# Recognition of an M15 family metallopeptidase by a helical minibinder

The target was an M15 family metallopeptidase from *Actinotalea* sp. Its site combined a helical stretch, where nonpolar side chains lay among charged ones, with a neighbouring surface of loops and exposed aromatic rings. The binder had 87 residues and three helices. All structures were modelled, so every effect on binding is a prediction rather than a measurement.

Target sequence: MGRASLMQQVKIGKKASGSVAWLDAPAAASYLRMVGAGCPSGGITDAGRTNAEQWVLWYAYLRGDLAATAAYPGTSLHETGRALDLAGPARAWVRAWGEPYGWIRDMVRNEPWHMTYVASRDTRATQTVSNPVATTPAIPTIPEPTAPTLDQEDDMPYTEDHLRRMIRDEVRTVLGIGGANLPLSEVSKIPSISTIGERTRDARDEIKLHRQAAAKGQE

Starting binder: MTEEELKREIRKIVEGLAKRLDFILDNFKDEEEKDEQLDKLVYNSKGFVFELVDAGLSIKSAKRVLNIILSELFDAYGIDYEKYKNQ

Folding the sequences together gives this model.
Amino acid sequence: MGRASLMQQVKIGKKASGSVAWLDAPAAASYLRMVGAGCPSGGITDAGRTNAEQWVLWYAYLRGDLAATAAYPGTSLHETGRALDLAGPARAWVRAWGEPYGWIRDMVRNEPWHMTYVASRDTRATQTVSNPVATTPAIPTIPEPTAPTLDQEDDMPYTEDHLRRMIRDEVRTVLGIGGANLPLSEVSKIPSISTIGERTRDARDEIKLHRQAAAKGQE
Amino acid sequence: MTEEELKREIRKIVEGLAKRLDFILDNFKDEEEKDEQLDKLVYNSKGFVFELVDAGLSIKSAKRVLNIILSELFDAYGIDYEKYKNQ
Repeated sequence: MGRASLMQQVKIGKKASGSVAWLDAPAAASYLRMVGAGCPSGGITDAGRTNAEQWVLWYAYLRGDLAATAAYPGTSLHETGRALDLAGPARAWVRAWGEPYGWIRDMVRNEPWHMTYVASRDTRATQTVSNPVATTPAIPTIPEPTAPTLDQEDDMPYTEDHLRRMIRDEVRTVLGIGGANLPLSEVSKIPSISTIGERTRDARDEIKLHRQAAAKGQE
Repeated sequence: MTEEELKREIRKIVEGLAKRLDFILDNFKDEEEKDEQLDKLVYNSKGFVFELVDAGLSIKSAKRVLNIILSELFDAYGIDYEKYKNQ
């Protein structure tokens, strides 16, 4: 997944919420072919999602307001316009029959409702009827998009130990345990690092209280 | 990218992951449900590779940084990251 590309948003119906359901044009065409082949057209709980909508979901997820996991913005398959969340008979149909149309189930672990459109798997996108018998149609090897031909050499001057220390320091700063932001007298009150679990839980509670106080101060 | 820029990206990722870890530990007391949530967190966090690449890292370096972030953060929480790393 890369930077957002310009996509053609194509309305495919309405979500259960009543809002417009859309997909990127190739995924929309494929979905409509499934509907034409007998896939029930209802049961769309989610479809394409803008980056702004993904940010709303991400913050709701961080607050604990969502039952489902939210992907970090820019990484959700829904932002590509090539993901559907389906319920009821539509879910069952696409799970059973969607693969020839490029709709792959179970690409997101433990989300049986999530179908992902993979254009290279869509055998119906360019064919109007079943192919005549051909013993080995050369399915063109769709070249995987070459990972950007960036030099595969490391682009950072850090040893693993240096990088790990840097990251550990940032982790400790965020969690409020040890590091440059604690006076030495507070650090000396902390038991050995081998009890990090207990200390992380204490720091977590302190961070929660600080967040609550900051929120009240901004009211 | 400078060291300061890298630290800033790391901190953003750590803040987001820490909030989700807090939520999981506070709300999922059944071990099987907790394991499922941690597994989803690790899986979905792989998307941070793309943010690190957008910030200027190679894909190789972005994966390396994210793996270390998860390892250090889970260790700070007393959670065995290796259990979820390859699931």

At the start, binder L6, I10 and V14 in helix 1 and V65, I68, I69, L73 and Y77 in helix 3 covered a largely nonpolar strip running from target M156 to L175. Binder R11 and E72 added salt bridges alongside it. From helix 2, binder D39, Y43 and F48 reached target R109, V108 and W58, respectively. Each design was compared with the best one so far, called the reference.

## R11→D/L41→F/L57→E/K60→L

Predicted affinity decreased with R11→D/L41→F/L57→E/K60→L. In the reference, binder R11 paired with target E170 and binder L57 lay against target M156, while the other two positions made little or no contact. The variant could not be placed reliably. An acid facing E170 and a charge beside methionine were plausible liabilities, but neither was tested alone.

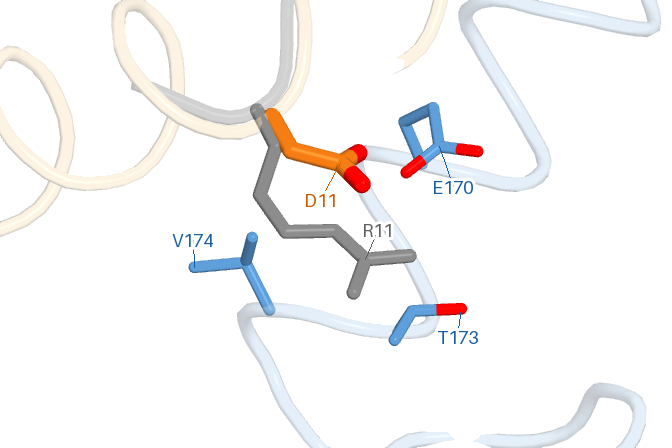
R11→D laid onto the reference pose near target E170, T173 and V174, with the old side chain gray, the new one orange and target residues blue. Each close-up shows one of several predicted models, with close polar atoms joined by dashes; a bond that most other predictions lack is treated as absent in the text.

## D39→E/E51→T/I59→A/E72→L

The combination D39→E/E51→T/I59→A/E72→L was predicted to be neutral and was not kept. Binder E39 lost the salt bridge to target R109. Binder L72 gave up those to target R164 and R168, resting instead against I167, R168 and L184. Binder positions 51 and 59 stayed marginal. Either these ion pairs contributed little, or nonpolar contact made up for them.

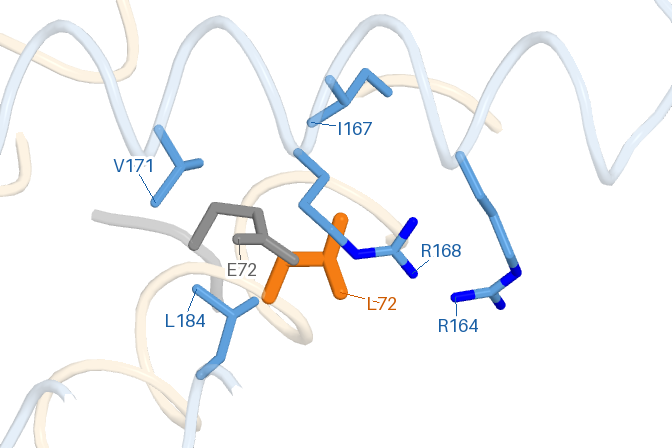
E72→L among target R164, I167, R168 and L184.

## G16→A/D22→E/Q37→L/I69→D

The design carrying G16→A/D22→E/Q37→L/I69→D was predicted to bind worse. Of the replaced binder residues, only I69 had made substantial contact, against target I167. Burying a carboxylate there would be costly, although with four edits and no dependable model of the complex, the cause remained uncertain.

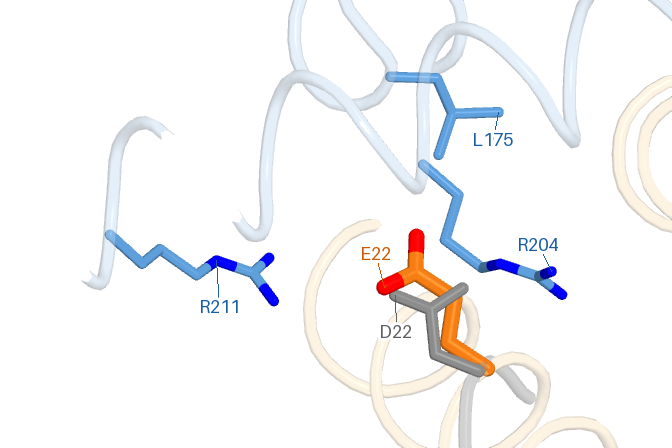
D22→E laid onto the reference pose near target L175, R204 and R211.

## N44→Q

Predicted affinity was essentially unchanged by N44→Q. The longer amide in helix 2 grazed target A71 instead of T69. The binder shifted, bringing its K19 against target Y72 and its F48 against T75, while its R64 left L163. These exchanges apparently balanced, and the reference stood.

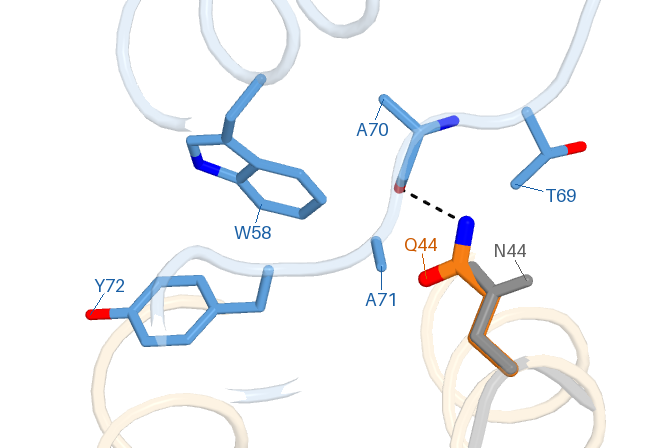
N44→Q near target T69, A71 and Y72, with the old binder laid onto the new pose.

## R20→M/D39→Y/K40→T/V65→F

By the score, R20→M/D39→Y/K40→T/V65→F was inferior. Binder R20 had hydrogen-bonded to target Y61, binder D39 had paired with target R109, and binder K40 had only brushed target T69. Binder V65 had fitted against target M156 and L163, where phenylalanine may have been too bulky. No trustworthy pose emerged to show which change mattered.

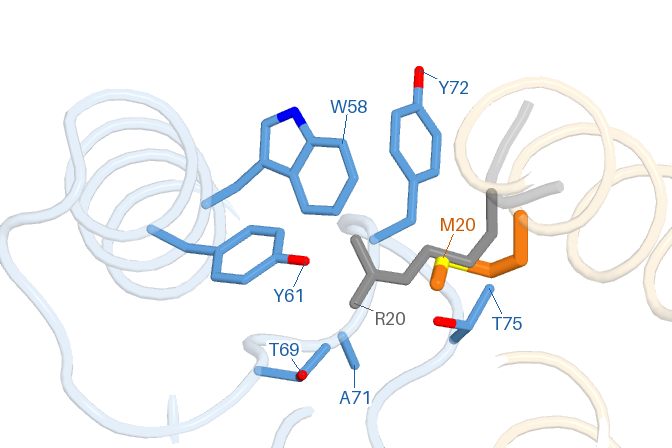
R20→M near target W58, Y61 and Y72.

## N44→Q/N86→D

The pair N44→Q/N86→D was predicted to be neutral. Binder Q44 skimmed target A71 and T75 in a shifted pose, and binder R64 again left target L163. Position 86, in the binder's terminal loop, had no lasting contact as amide or acid. The starting design remained the reference.

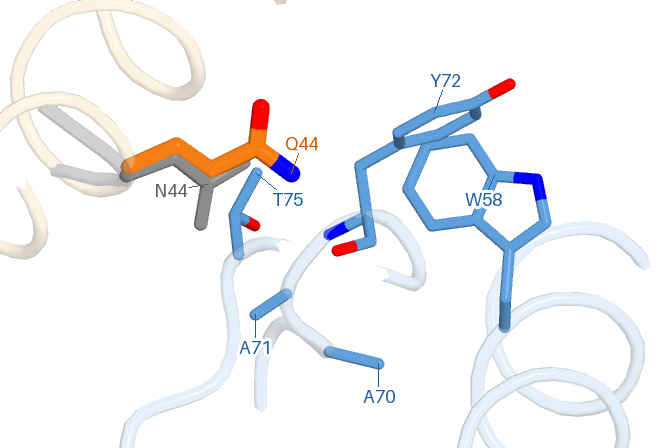
N44→Q near target A71 and T75, with the old binder laid onto the new pose.

## R20→Q/G47→E/F50→Y/D54→E

Predicted affinity increased with R20→Q/G47→E/F50→Y/D54→E, and this design became the reference. Three previously unengaged positions in helix 2 now reached the target. Binder E47 lay against target L77 and M107 and hydrogen-bonded to H114 and T116. Binder Y50 covered target M107 and V118, and binder E54 engaged target R82 and the backbone of A119.

Binder Q20 traded target Y61 for W58. In the shifted pose, binder K19, F23 and K40 also gained contacts with target Y72, Y61 and T69, respectively. Longer side chains with polar tips on successive turns of helix 2 probably helped by widening the interface, though no single edit could be credited.

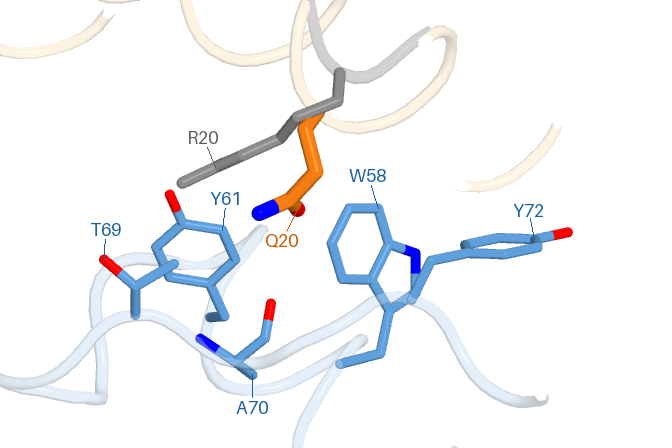
R20→Q near target W58, Y61 and A70.

## K19→P

The single edit K19→P was predicted to be beneficial and was carried forward. Proline in helix 1 touched the same target rings as lysine had, W58 and Y72. Elsewhere, binder I10, Y43 and E47 gained packing with target M166, V108 and T116, respectively, while binder L73 lost target V171. Proline usually strains a helix, but here its compact, uncharged ring may have suited the aromatic surface or subtly adjusted the fit.

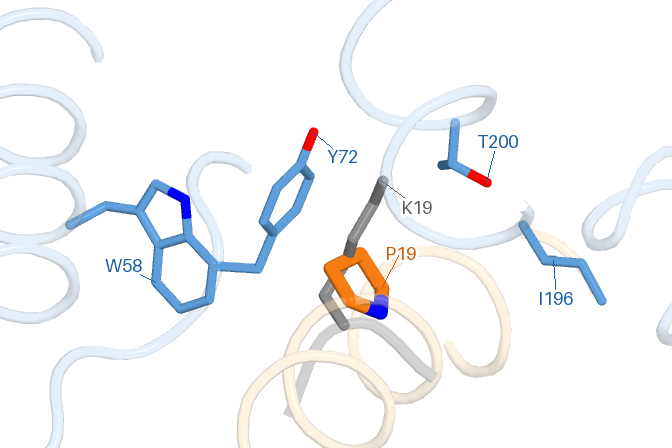
K19→P beside target W58 and Y72.

## D39→Y/A55→R

With D39→Y/A55→R, predicted affinity decreased sharply. Binder position 39 lost its salt bridge to target R109, position 55 lost a glancing contact with target R3, and neither new side chain found a stable partner. The pose moved, separating binder P19, Q20 and F23 from target Y72, W58 and Y61, respectively, and giving them other aromatic neighbours. Since an earlier neutral design had also lacked that salt bridge, the wider displacement may have mattered more.

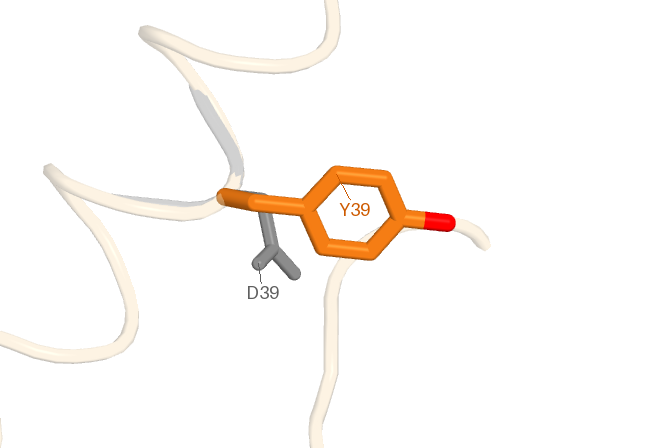
D39→Y, with the old binder laid onto the new pose.

## R11→Y/D26→V/Y50→W/R64→F

The set R11→Y/D26→V/Y50→W/R64→F was predicted to be strongly deleterious. Binder Y11 and F64 still touched the target but could not preserve the salt bridges to its E170 and E160. Binder W50 stayed on target M107 and V118 but lacked the hydrogen bond that tyrosine made to R121 in the reference. Binder V26 scarcely reached target R201, and binder E47 lost packing with target T116. Aromatic bulk seemed a poor substitute for matched polar contacts, though the individual costs were unresolved.

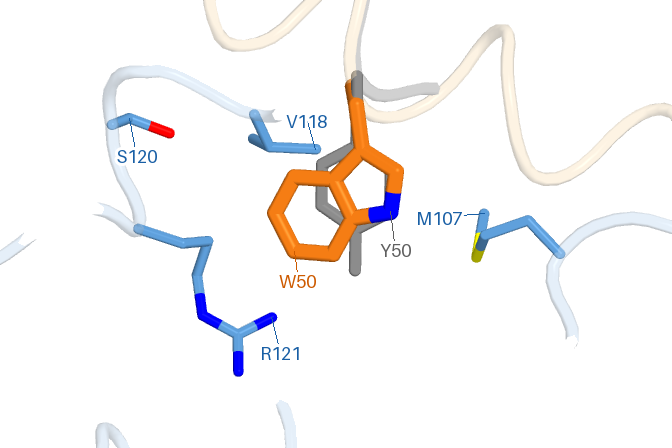
Y50→W beside target M107, V118 and R121.

## I59→Y

I59→Y left predicted affinity about the same and was not retained. The tyrosine in helix 3 rested on target P148, whereas isoleucine had grazed L150. Gains elsewhere, including a salt bridge from binder R64 to target D154, came with lost packing at target M166 and T173. The added ring apparently brought no net advantage.

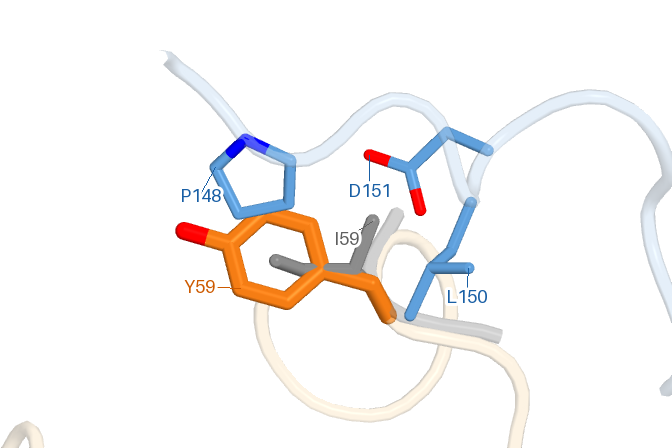
I59→Y near target P148, L150 and D151.

## Y43→A

The Y43→A design was predicted to bind far worse. Binder Y43 had lain against target V108 and R109 and hydrogen-bonded to the backbone of D106, and alanine did neither. The pose shifted, and binder P19, K40 and N44 lost contacts with target Y72, T69 and V108, respectively. This isolated edit suggested that tyrosine anchored helix 2 to the target loop, with its ring supplying surface and its hydroxyl direction.

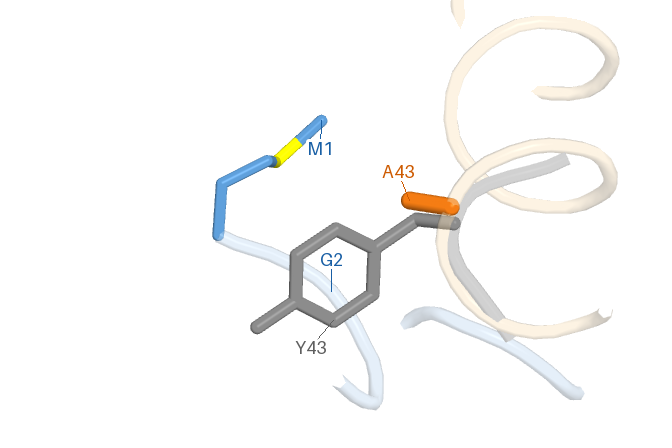
Y43→A with target M1 and G2, the old binder laid onto the new pose.

## K40→N/E72→K

K40→N/E72→K was superior by the score, and both edits entered the reference. Binder position 40 exchanged a hydrogen bond to target T69 for one to R109, on the loop already held by binder Y43. Binder K72 stayed against target I167 and R168 but lost the glutamate's salt bridges and placed a positive charge near R164. Those contacts did not explain a gain. The new bond from N40 may have outweighed them, but the edits were not separated.

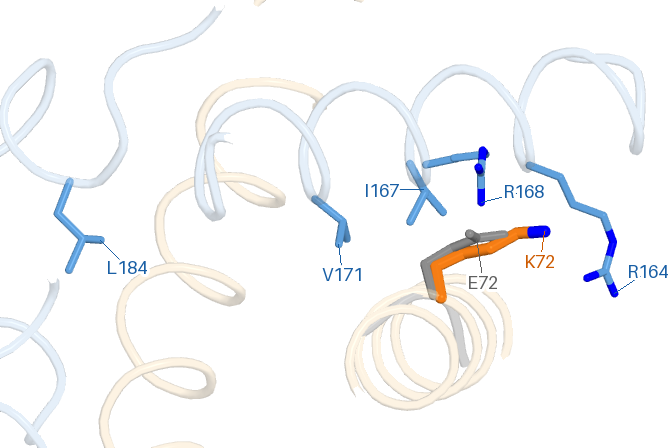
E72→K among target R164, I167 and R168.

## E54→F

A large decrease in predicted affinity followed E54→F. In the reference, binder E54 hydrogen-bonded to the backbone of target A119 and S120 and to the S120 side chain. Phenylalanine, which could make none of these bonds, leaned on target R82 instead. The bonds from binder Q20 to target A70 and from binder Y50 to target R121 also disappeared. This part of the site appeared to need a hydrogen-bond acceptor.

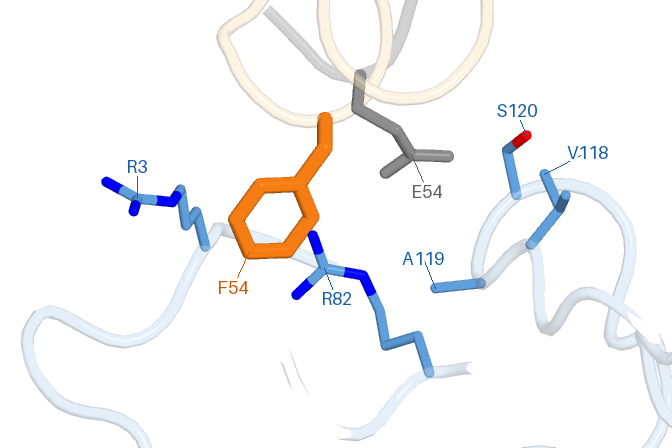
E54→F near target R82, A119 and S120.

## E15→K/Y43→H/E51→D/K72→A

The design with E15→K/Y43→H/E51→D/K72→A was markedly inferior by the score. Binder K15 preserved contact with target V174, the shorter D51 largely withdrew from target L77, and A72 touched target V171 in place of I167 and R168. Binder H43 retained target R109 but lost V108 and the backbone bond to D106. Binder Q20 and Y50 also lost hydrogen bonds. Given the alanine result, replacing Y43 was a likely contributor, though perhaps not the only one.

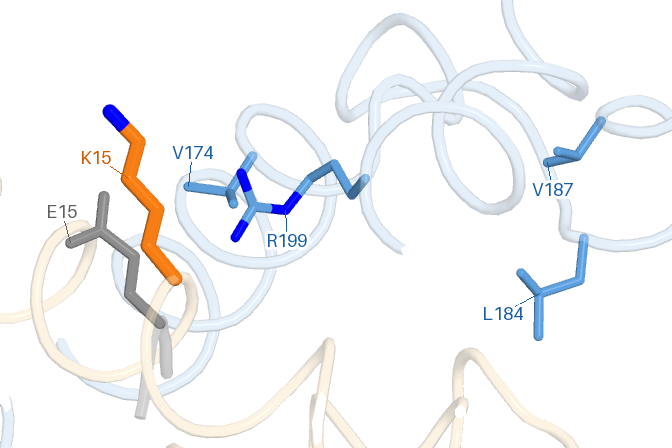
E15→K near target V174, L184 and R199.

## V53→A

V53→A was predicted to be neutral and was not adopted. Valine in helix 2 had only just reached target S120, and alanine made no persistent contact, so there was probably little to lose.

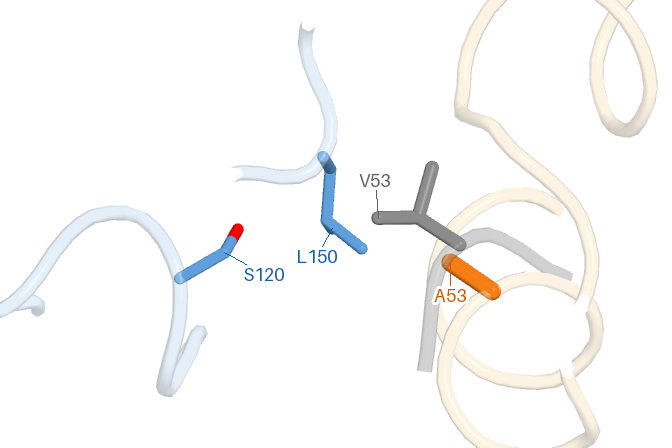
V53→A near target S120 and L150.

## The resulting binder

The best design was the one produced by K40→N/E72→K. In all it carried K19→P/R20→Q/K40→N/G47→E/F50→Y/D54→E/E72→K. It was predicted to bind far better than the start, and its interface was modelled with confidence.

Final binder: MTEEELKREIRKIVEGLAPQLDFILDNFKDEEEKDEQLDNLVYNSKEFVYELVEAGLSIKSAKRVLNIILSKLFDAYGIDYEKYKNQ

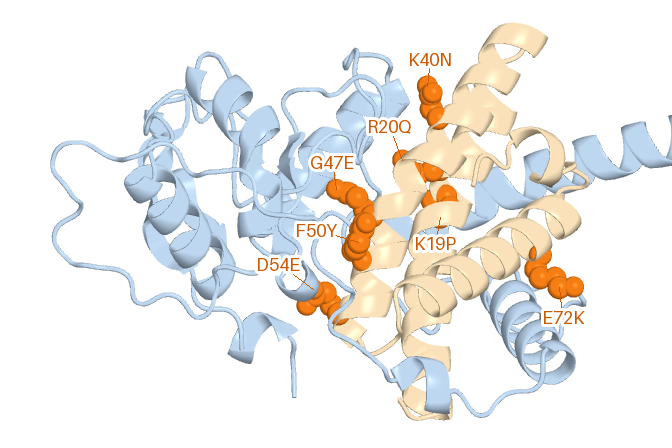
The whole final complex, with the target pale blue, the binder pale orange and side chains that differ from the start as orange spheres.

## What this target wanted from a binder

The predictions favored a helix 2 that combined packing with hydrogen bonds. The clearest cases were tyrosine at binder position 43, against target D106–R109, and glutamate at 54, against target A119 and S120. Binder N40, E47 and Y50 completed this face, although their support came from grouped edits. In helix 1, proline was preferred to lysine at 19, against target W58 and Y72, with binder Q20 and F23 on the same aromatic patch.

The favored designs also kept binder L6, I10, V14, L57, V65, I68, I69, L73 and Y77 on the target's nonpolar strip, and binder R11 opposite target E170, though none was tested singly. Binder positions 44, 53 and 59 tolerated the replacements tried, and 72 did not require an acid despite the nearby target arginines.

The predictions argued most directly against truncating binder Y43 or replacing E54 with a nonpolar ring. Less certainly, they disfavored acids at binder positions 11, 57 and 69, and large aromatic replacements that sacrificed polar contacts at 11, 39, 50 and 64.